The target is a bacterial DUF4304 domain-containing protein: MDMKRWLDTLLSELQTEYLKSAGYRKQGRTFSRSRSGYTERFNVQGSSWNGTGVKWRFYLNVGIEFNDVPPELYWSYFSHTHWAARAEALVTDAPSDWNYDSNTDRVALKALLAQTIFAASRTLEARSADLRAEYLNKHYASRKSVGT

The starting antibody Fv, numbered sequentially along each chain, is: VH: QVQLQQSDAELVKPGASVKISCKASGYNFTSFLMHWAKQKPEQGLEWIGYINPGNGSTKYNEKFKGKATLTADKSSSTAYMQLNSLTSEDSAVYFCKRDFFKHWGQGTTLTVSS VL: DIQMTQSPASLSVSVGETVTITCRASENILSFIAWYQQKQGKSPQLLVYAASKLADGVPSRFSGSGSGTQYSLKINSLQSEDFGSYYCQHEFGFTMTFGGGTRLEIK

All structures and binding effects described here, however plausible, are computed rather than measured.

## Mutant 1

The first replacement is heavy phenylalanine 101 to tyrosine, in CDR-H3, where the ring packs against target Val107 and Ala111. It is predicted to boost binding, and the mutant becomes the incumbent. Tyrosine keeps both contacts and hydrogen-bonds to target Tyr18, probably gaining a polar link at no cost in packing. Heavy Asn55 also bonds to the target's Thr92 backbone.

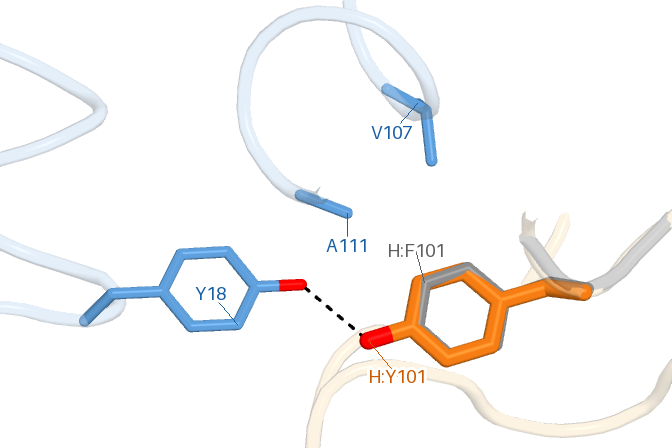
Heavy Phe101 (old side chain, gray) to tyrosine (new, orange), with target Tyr18, Val107 and Ala111 (blue). Only one of the repeated predictions is pictured each time, with dashes for its possible hydrogen bonds; a bond that most other predictions lack is treated as absent in the text.

## Mutant 2

Light phenylalanine 92 to tyrosine alters a CDR-L3 ring resting on target Phe118. Predicted affinity falls sharply. The tyrosine hydrogen-bonds to target Arg122 but leaves Phe118, and heavy-chain contacts with target Thr92 and Asp93 thin out. Here the new bond apparently cannot repay those losses.

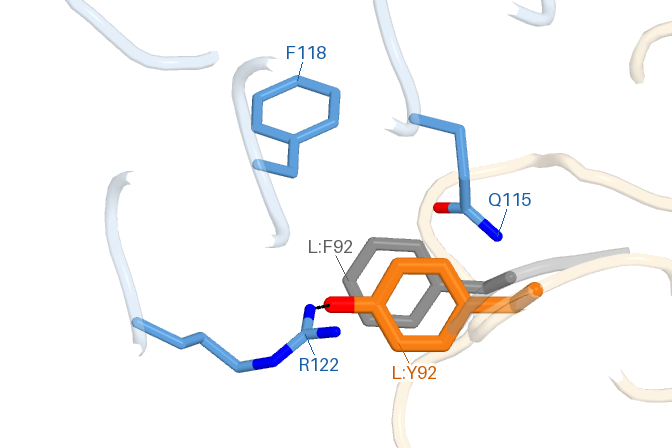
Light Phe92 to tyrosine, with target Gln115, Phe118 and Arg122.

## Mutant 3

Light glutamate 27 to tryptophan changes a CDR-L1 residue with no stable target contact. The calculation strongly disfavors it and finds no reliable pose. The contacts do not explain why.

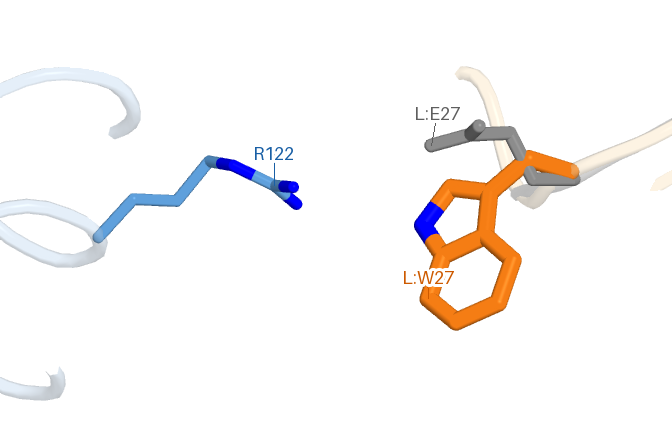
Light Glu27 to tryptophan, overlaid on the earlier pose near target Arg122.

## Mutant 4

This mutant combines heavy serine 57 to histidine with light leucine 30 to histidine, glutamate 91 to aspartate and glycine 93 to threonine. The serine hydrogen-bonds to target Asp93, the leucine touches target Phe118, and the other two make backbone bonds with target Gln115. The set is predicted to be highly deleterious. Its pose is uncertain, and no single replacement can be blamed.

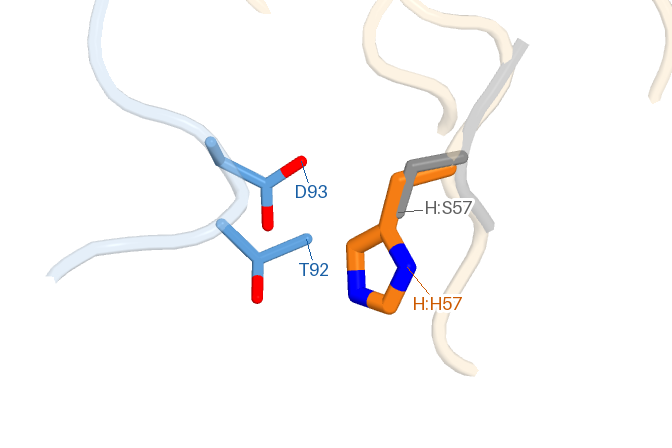
Heavy Ser57 to histidine, overlaid on the earlier pose near target Thr92 and Asp93.

## Mutant 5

Heavy tyrosine 50 to histidine and serine 57 to arginine change two hydrogen-bond partners of target Asp93. With them come light phenylalanine 32 to tryptophan, against target Tyr18, Ala111, Ala114, Gln115 and Phe118, and light phenylalanine 94 to methionine, against target Val91, Asp93 and Gln115. Predicted affinity falls steeply, with no dependable pose. Larger side chains may crowd these sites.

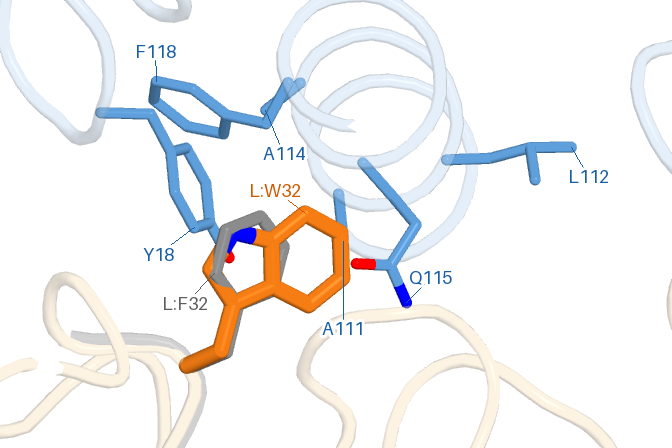
Light Phe32 to tryptophan, overlaid on the earlier pose among target Tyr18, Ala111, Leu112, Ala114, Gln115 and Phe118.

## Mutant 6

Heavy serine 31 to methionine and phenylalanine 100 to serine join light phenylalanine 32 to alanine and alanine 50 to glutamine. The serine grazes target Leu112, both rings lie on the target helix around Ala111, and the alanine meets target Tyr18. The mutant is strongly disfavored and cannot be placed confidently. Removing two rings plausibly strips away much of the hydrophobic packing.

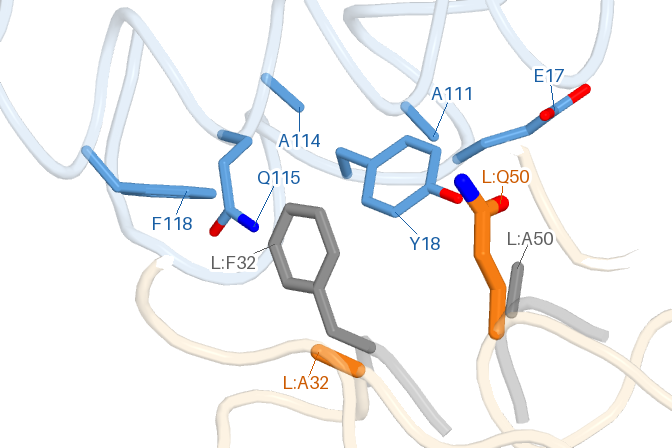
Light Phe32 to alanine and Ala50 to glutamine, overlaid on the earlier pose near target Glu17, Tyr18 and Phe118.

## Mutant 7

Heavy tyrosine 50 to histidine, beside target Asp93, is paired with light leucine 30 to proline, beside target Phe118. The pair is predicted to be neutral, so the incumbent stays. Histidine preserves the Asp93 hydrogen bond, while proline makes no lasting contact. A new salt bridge from heavy Lys59 to target Asp93 may offset the lost packing.

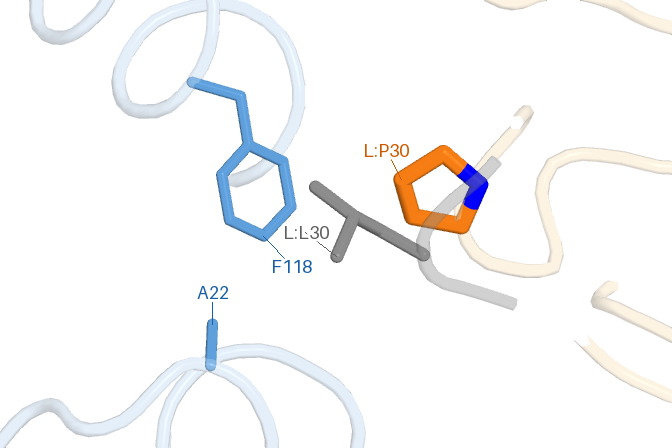
Light Leu30 to proline, with target Ala22 and Phe118.

## Mutant 8

Light leucine 30 to phenylalanine and glycine 93 to isoleucine alter the contact with target Phe118 and a backbone bond to target Gln115. Predicted affinity is essentially unchanged, and neither is kept. The ring adds target Ala22, and isoleucine reaches target Ala119 and Arg122. Losing the Gln115 bond and heavy-chain contacts with target Thr92 and Asp93 may cancel these gains.

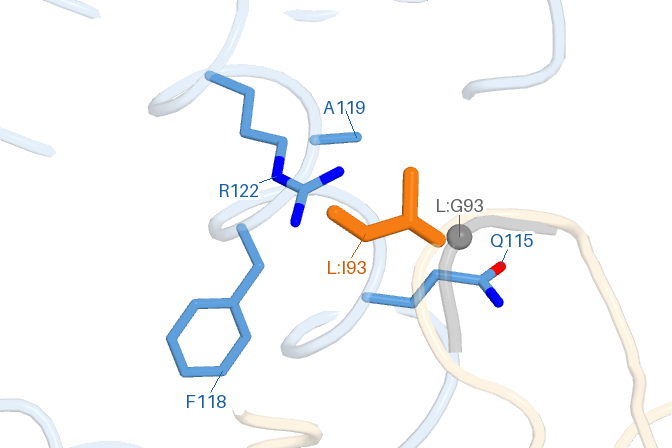
Light Gly93 to isoleucine, with target Gln115, Phe118, Ala119 and Arg122.

## Mutant 9

Light leucine 30 to histidine and serine 31 to asparagine change neighbors that rest on target Phe118 and brush target Tyr18, respectively. The calculation favors the pair, which becomes the incumbent. Histidine stays on Phe118, and asparagine hydrogen-bonds to the target's Glu17 backbone, although light Lys53 loses its salt bridge to Glu17. The amide's longer reach may help, but neither replacement is tested alone.

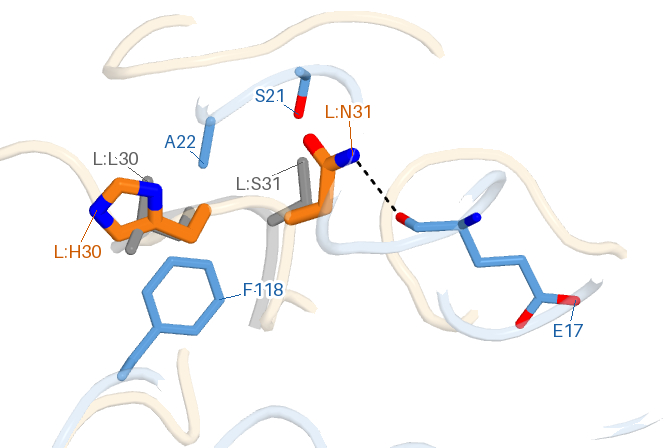
Light Leu30 to histidine and Ser31 to asparagine, with target Glu17, Ser21, Ala22 and Phe118.

## Mutant 10

Light phenylalanine 32 to leucine, between target Tyr18 and the Ala111 helix, accompanies light glutamate 91 to aspartate, whose backbone bonds to target Gln115. Together they are predicted to diminish binding greatly. The backbone bond survives, but leucine misses target Ala111 and Ala114, the pose shifts, and bonds to target Glu17 and Asp93 disappear. Leucine may underfill the ring's space.

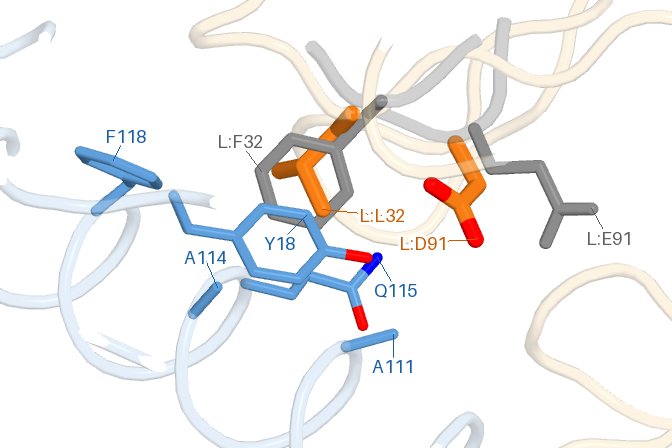
Light Phe32 to leucine and Glu91 to aspartate, with target Tyr18, Ala111, Ala114, Gln115 and Phe118.

## Mutant 11

Heavy asparagine 55 to lysine changes a residue now only skimming target Thr92 and Asp93. Light histidine 30 to tyrosine, asparagine 31 to lysine and glycine 93 to asparagine alter contacts with target Phe118, Glu17 and Gln115, respectively. Predicted affinity rises, and all four enter the incumbent.

Heavy Lys55 hydrogen-bonds to the target backbone at Thr92 and Ala94. Light Tyr30 spans target Ala22 and Phe118, and light Asn93 adds packing and a hydrogen bond with target Arg122. These gains seem to outweigh the Glu17 bond that light Lys31 gives up.

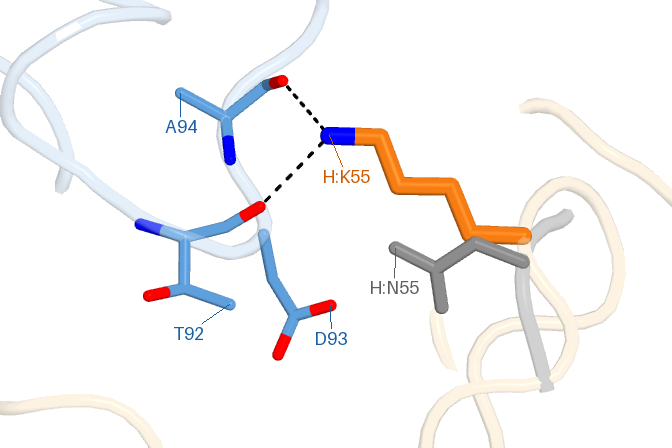
Heavy Asn55 to lysine, with target Thr92, Asp93 and Ala94.

## Mutant 12

The light chain takes lysine 31 to asparagine, isoleucine 33 to leucine and phenylalanine 92 to tyrosine. The lysine grazes target Glu17, Tyr18 and Ser21, the isoleucine has no steady contact, and the ring lies on target Phe118. The trio is predicted to be beneficial and becomes the incumbent.

Asparagine restores the Glu17 backbone bond, and leucine stays off the target. Unlike in mutant 2, tyrosine bonds to target Arg122 while holding Phe118, suggesting that its value depends on its neighbors.

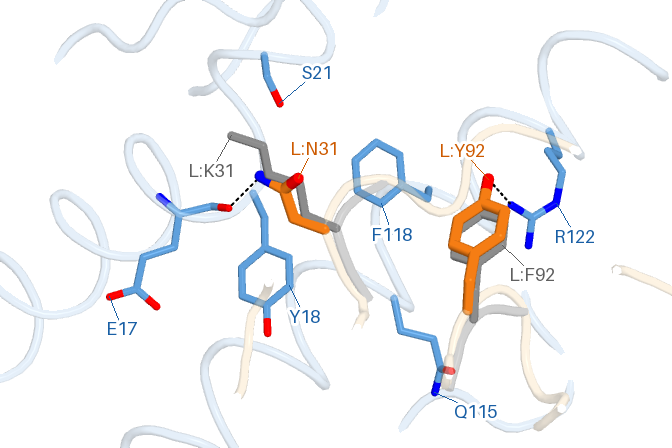
Light Phe92 to tyrosine and Lys31 to asparagine, with target Glu17, Tyr18, Ser21, Gln115, Phe118 and Arg122.

## Mutant 13

Light tyrosine 30 to histidine, phenylalanine 32 to leucine and asparagine 93 to threonine change the residues flanking target Phe118 and meeting target Arg122. The mutant is predicted to diminish binding. Histidine loses target Ala22, leucine loses target Gln115, and threonine trades Arg122 for a backbone bond with Gln115. Smaller side chains probably cover this surface less well.

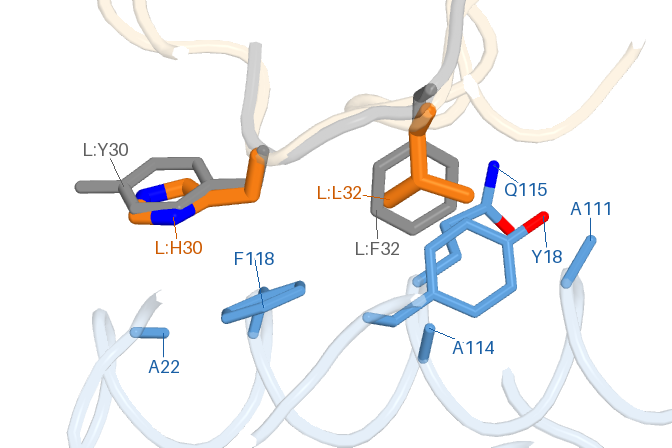
Light Phe32 to leucine and Tyr30 to histidine, with target Tyr18, Ala22, Ala111, Gln115 and Phe118.

## Mutant 14

Heavy phenylalanine 100 to leucine and tyrosine 101 to glutamine join light tyrosine 49 to threonine and phenylalanine 94 to leucine. These rings line the target helix from Val107 to Ala119, the last also reaching target Val91 and Asp93. Predicted affinity plunges, and no trustworthy pose emerges, probably because so much aromatic surface goes at once.

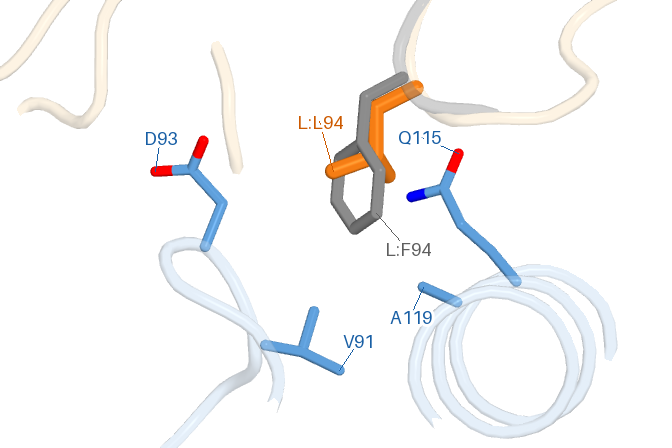
Light Phe94 to leucine, overlaid on the earlier pose near target Val91, Asp93, Gln115 and Ala119.

## Mutant 15

Heavy phenylalanine 100 to lysine changes the ring covering target Ala108, Ala111, Leu112 and Gln115. The calculation disfavors it. Lysine still touches the first three and hydrogen-bonds to Gln115, but heavy Phe32 loses target Leu112 and light Asn93 loses target Arg122. A flexible, charged chain likely suits this nonpolar patch less than a ring.

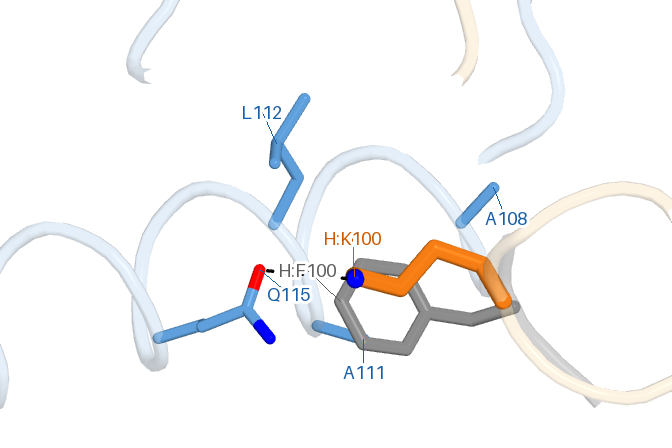
Heavy Phe100 to lysine, with target Ala108, Ala111, Leu112 and Gln115.

## Mutant 16

Light phenylalanine 32 to valine and alanine 50 to isoleucine change two residues packed against target Tyr18. They are predicted to be severely deleterious, leaving the pose unresolved. Extra bulk at one position apparently cannot replace the ring at the other.

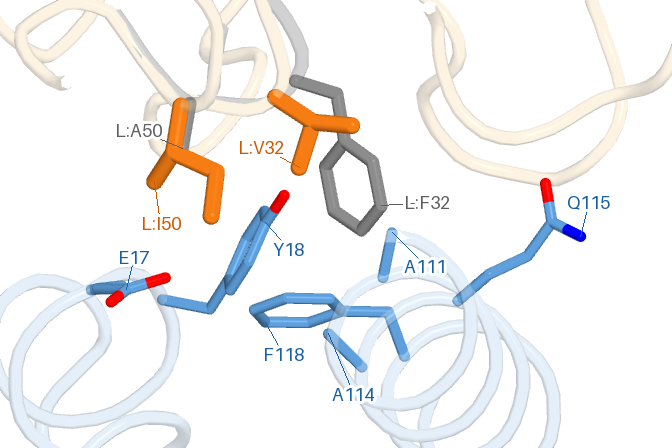
Light Phe32 to valine and Ala50 to isoleucine, overlaid on the earlier pose near target Glu17, Tyr18 and Phe118.

## Mutant 17

Heavy leucine 33 to tyrosine and phenylalanine 100 to glutamate accompany light asparagine 93 to aspartate and phenylalanine 94 to leucine. The original leucine now has no stable contact, both rings touch target Gln115 and its surroundings, and the asparagine bonds to target Arg122. Predicted affinity falls heavily, without a credible pose. Charge on the nonpolar helix face is one possible cause.

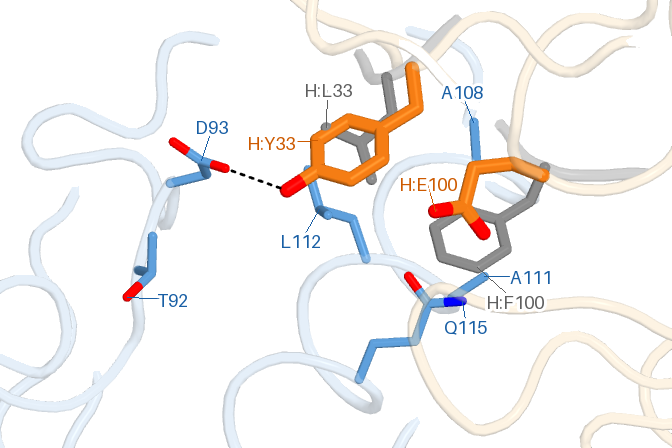
Heavy Phe100 to glutamate and Leu33 to tyrosine, with target Thr92, Asp93, Ala108, Ala111, Leu112 and Gln115.

## What the target wants

Mutant 12 is the best overall, with a confidently modeled interface and predicted binding far above the start: VH: QVQLQQSDAELVKPGASVKISCKASGYNFTSFLMHWAKQKPEQGLEWIGYINPGKGSTKYNEKFKGKATLTADKSSSTAYMQLNSLTSEDSAVYFCKRDFYKHWGQGTTLTVSS VL: DIQMTQSPASLSVSVGETVTITCRASENIYNFLAWYQQKQGKSPQLLVYAASKLADGVPSRFSGSGSGTQYSLKINSLQSEDFGSYYCQHEYNFTMTFGGGTRLEIK

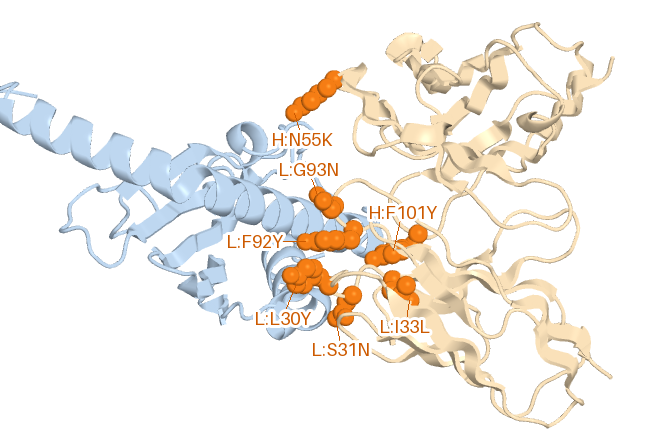
The final complex, with the target pale blue, the binder pale orange and changed side chains as orange spheres.

The predictions favor aromatic rings along the target helix from Val107 to Ala119, supplied by heavy Phe32, Phe100 and Tyr101 and light Phe32, Tyr49 and Phe94. Tyrosine at heavy 101 also bonds to target Tyr18, the only gain traced to a single replacement.

Around this core, they favor hydrogen-bonding side chains: heavy Tyr50, Asn52 and Ser57 for target Asp93, heavy Lys55 for the adjacent backbone, light Asn31 for the target's Glu17 backbone, and light Tyr92 and Asn93 for target Arg122. Light Tyr30 covers target Ala22 and Phe118, while heavy Arg98 pairs with target Asp105.

The calculations argue against charge at heavy 100, tryptophan at light 27, and new hydrogen bonds bought with lost packing. Every mutant that replaces light Phe32 is also disfavored, although that position is never changed alone.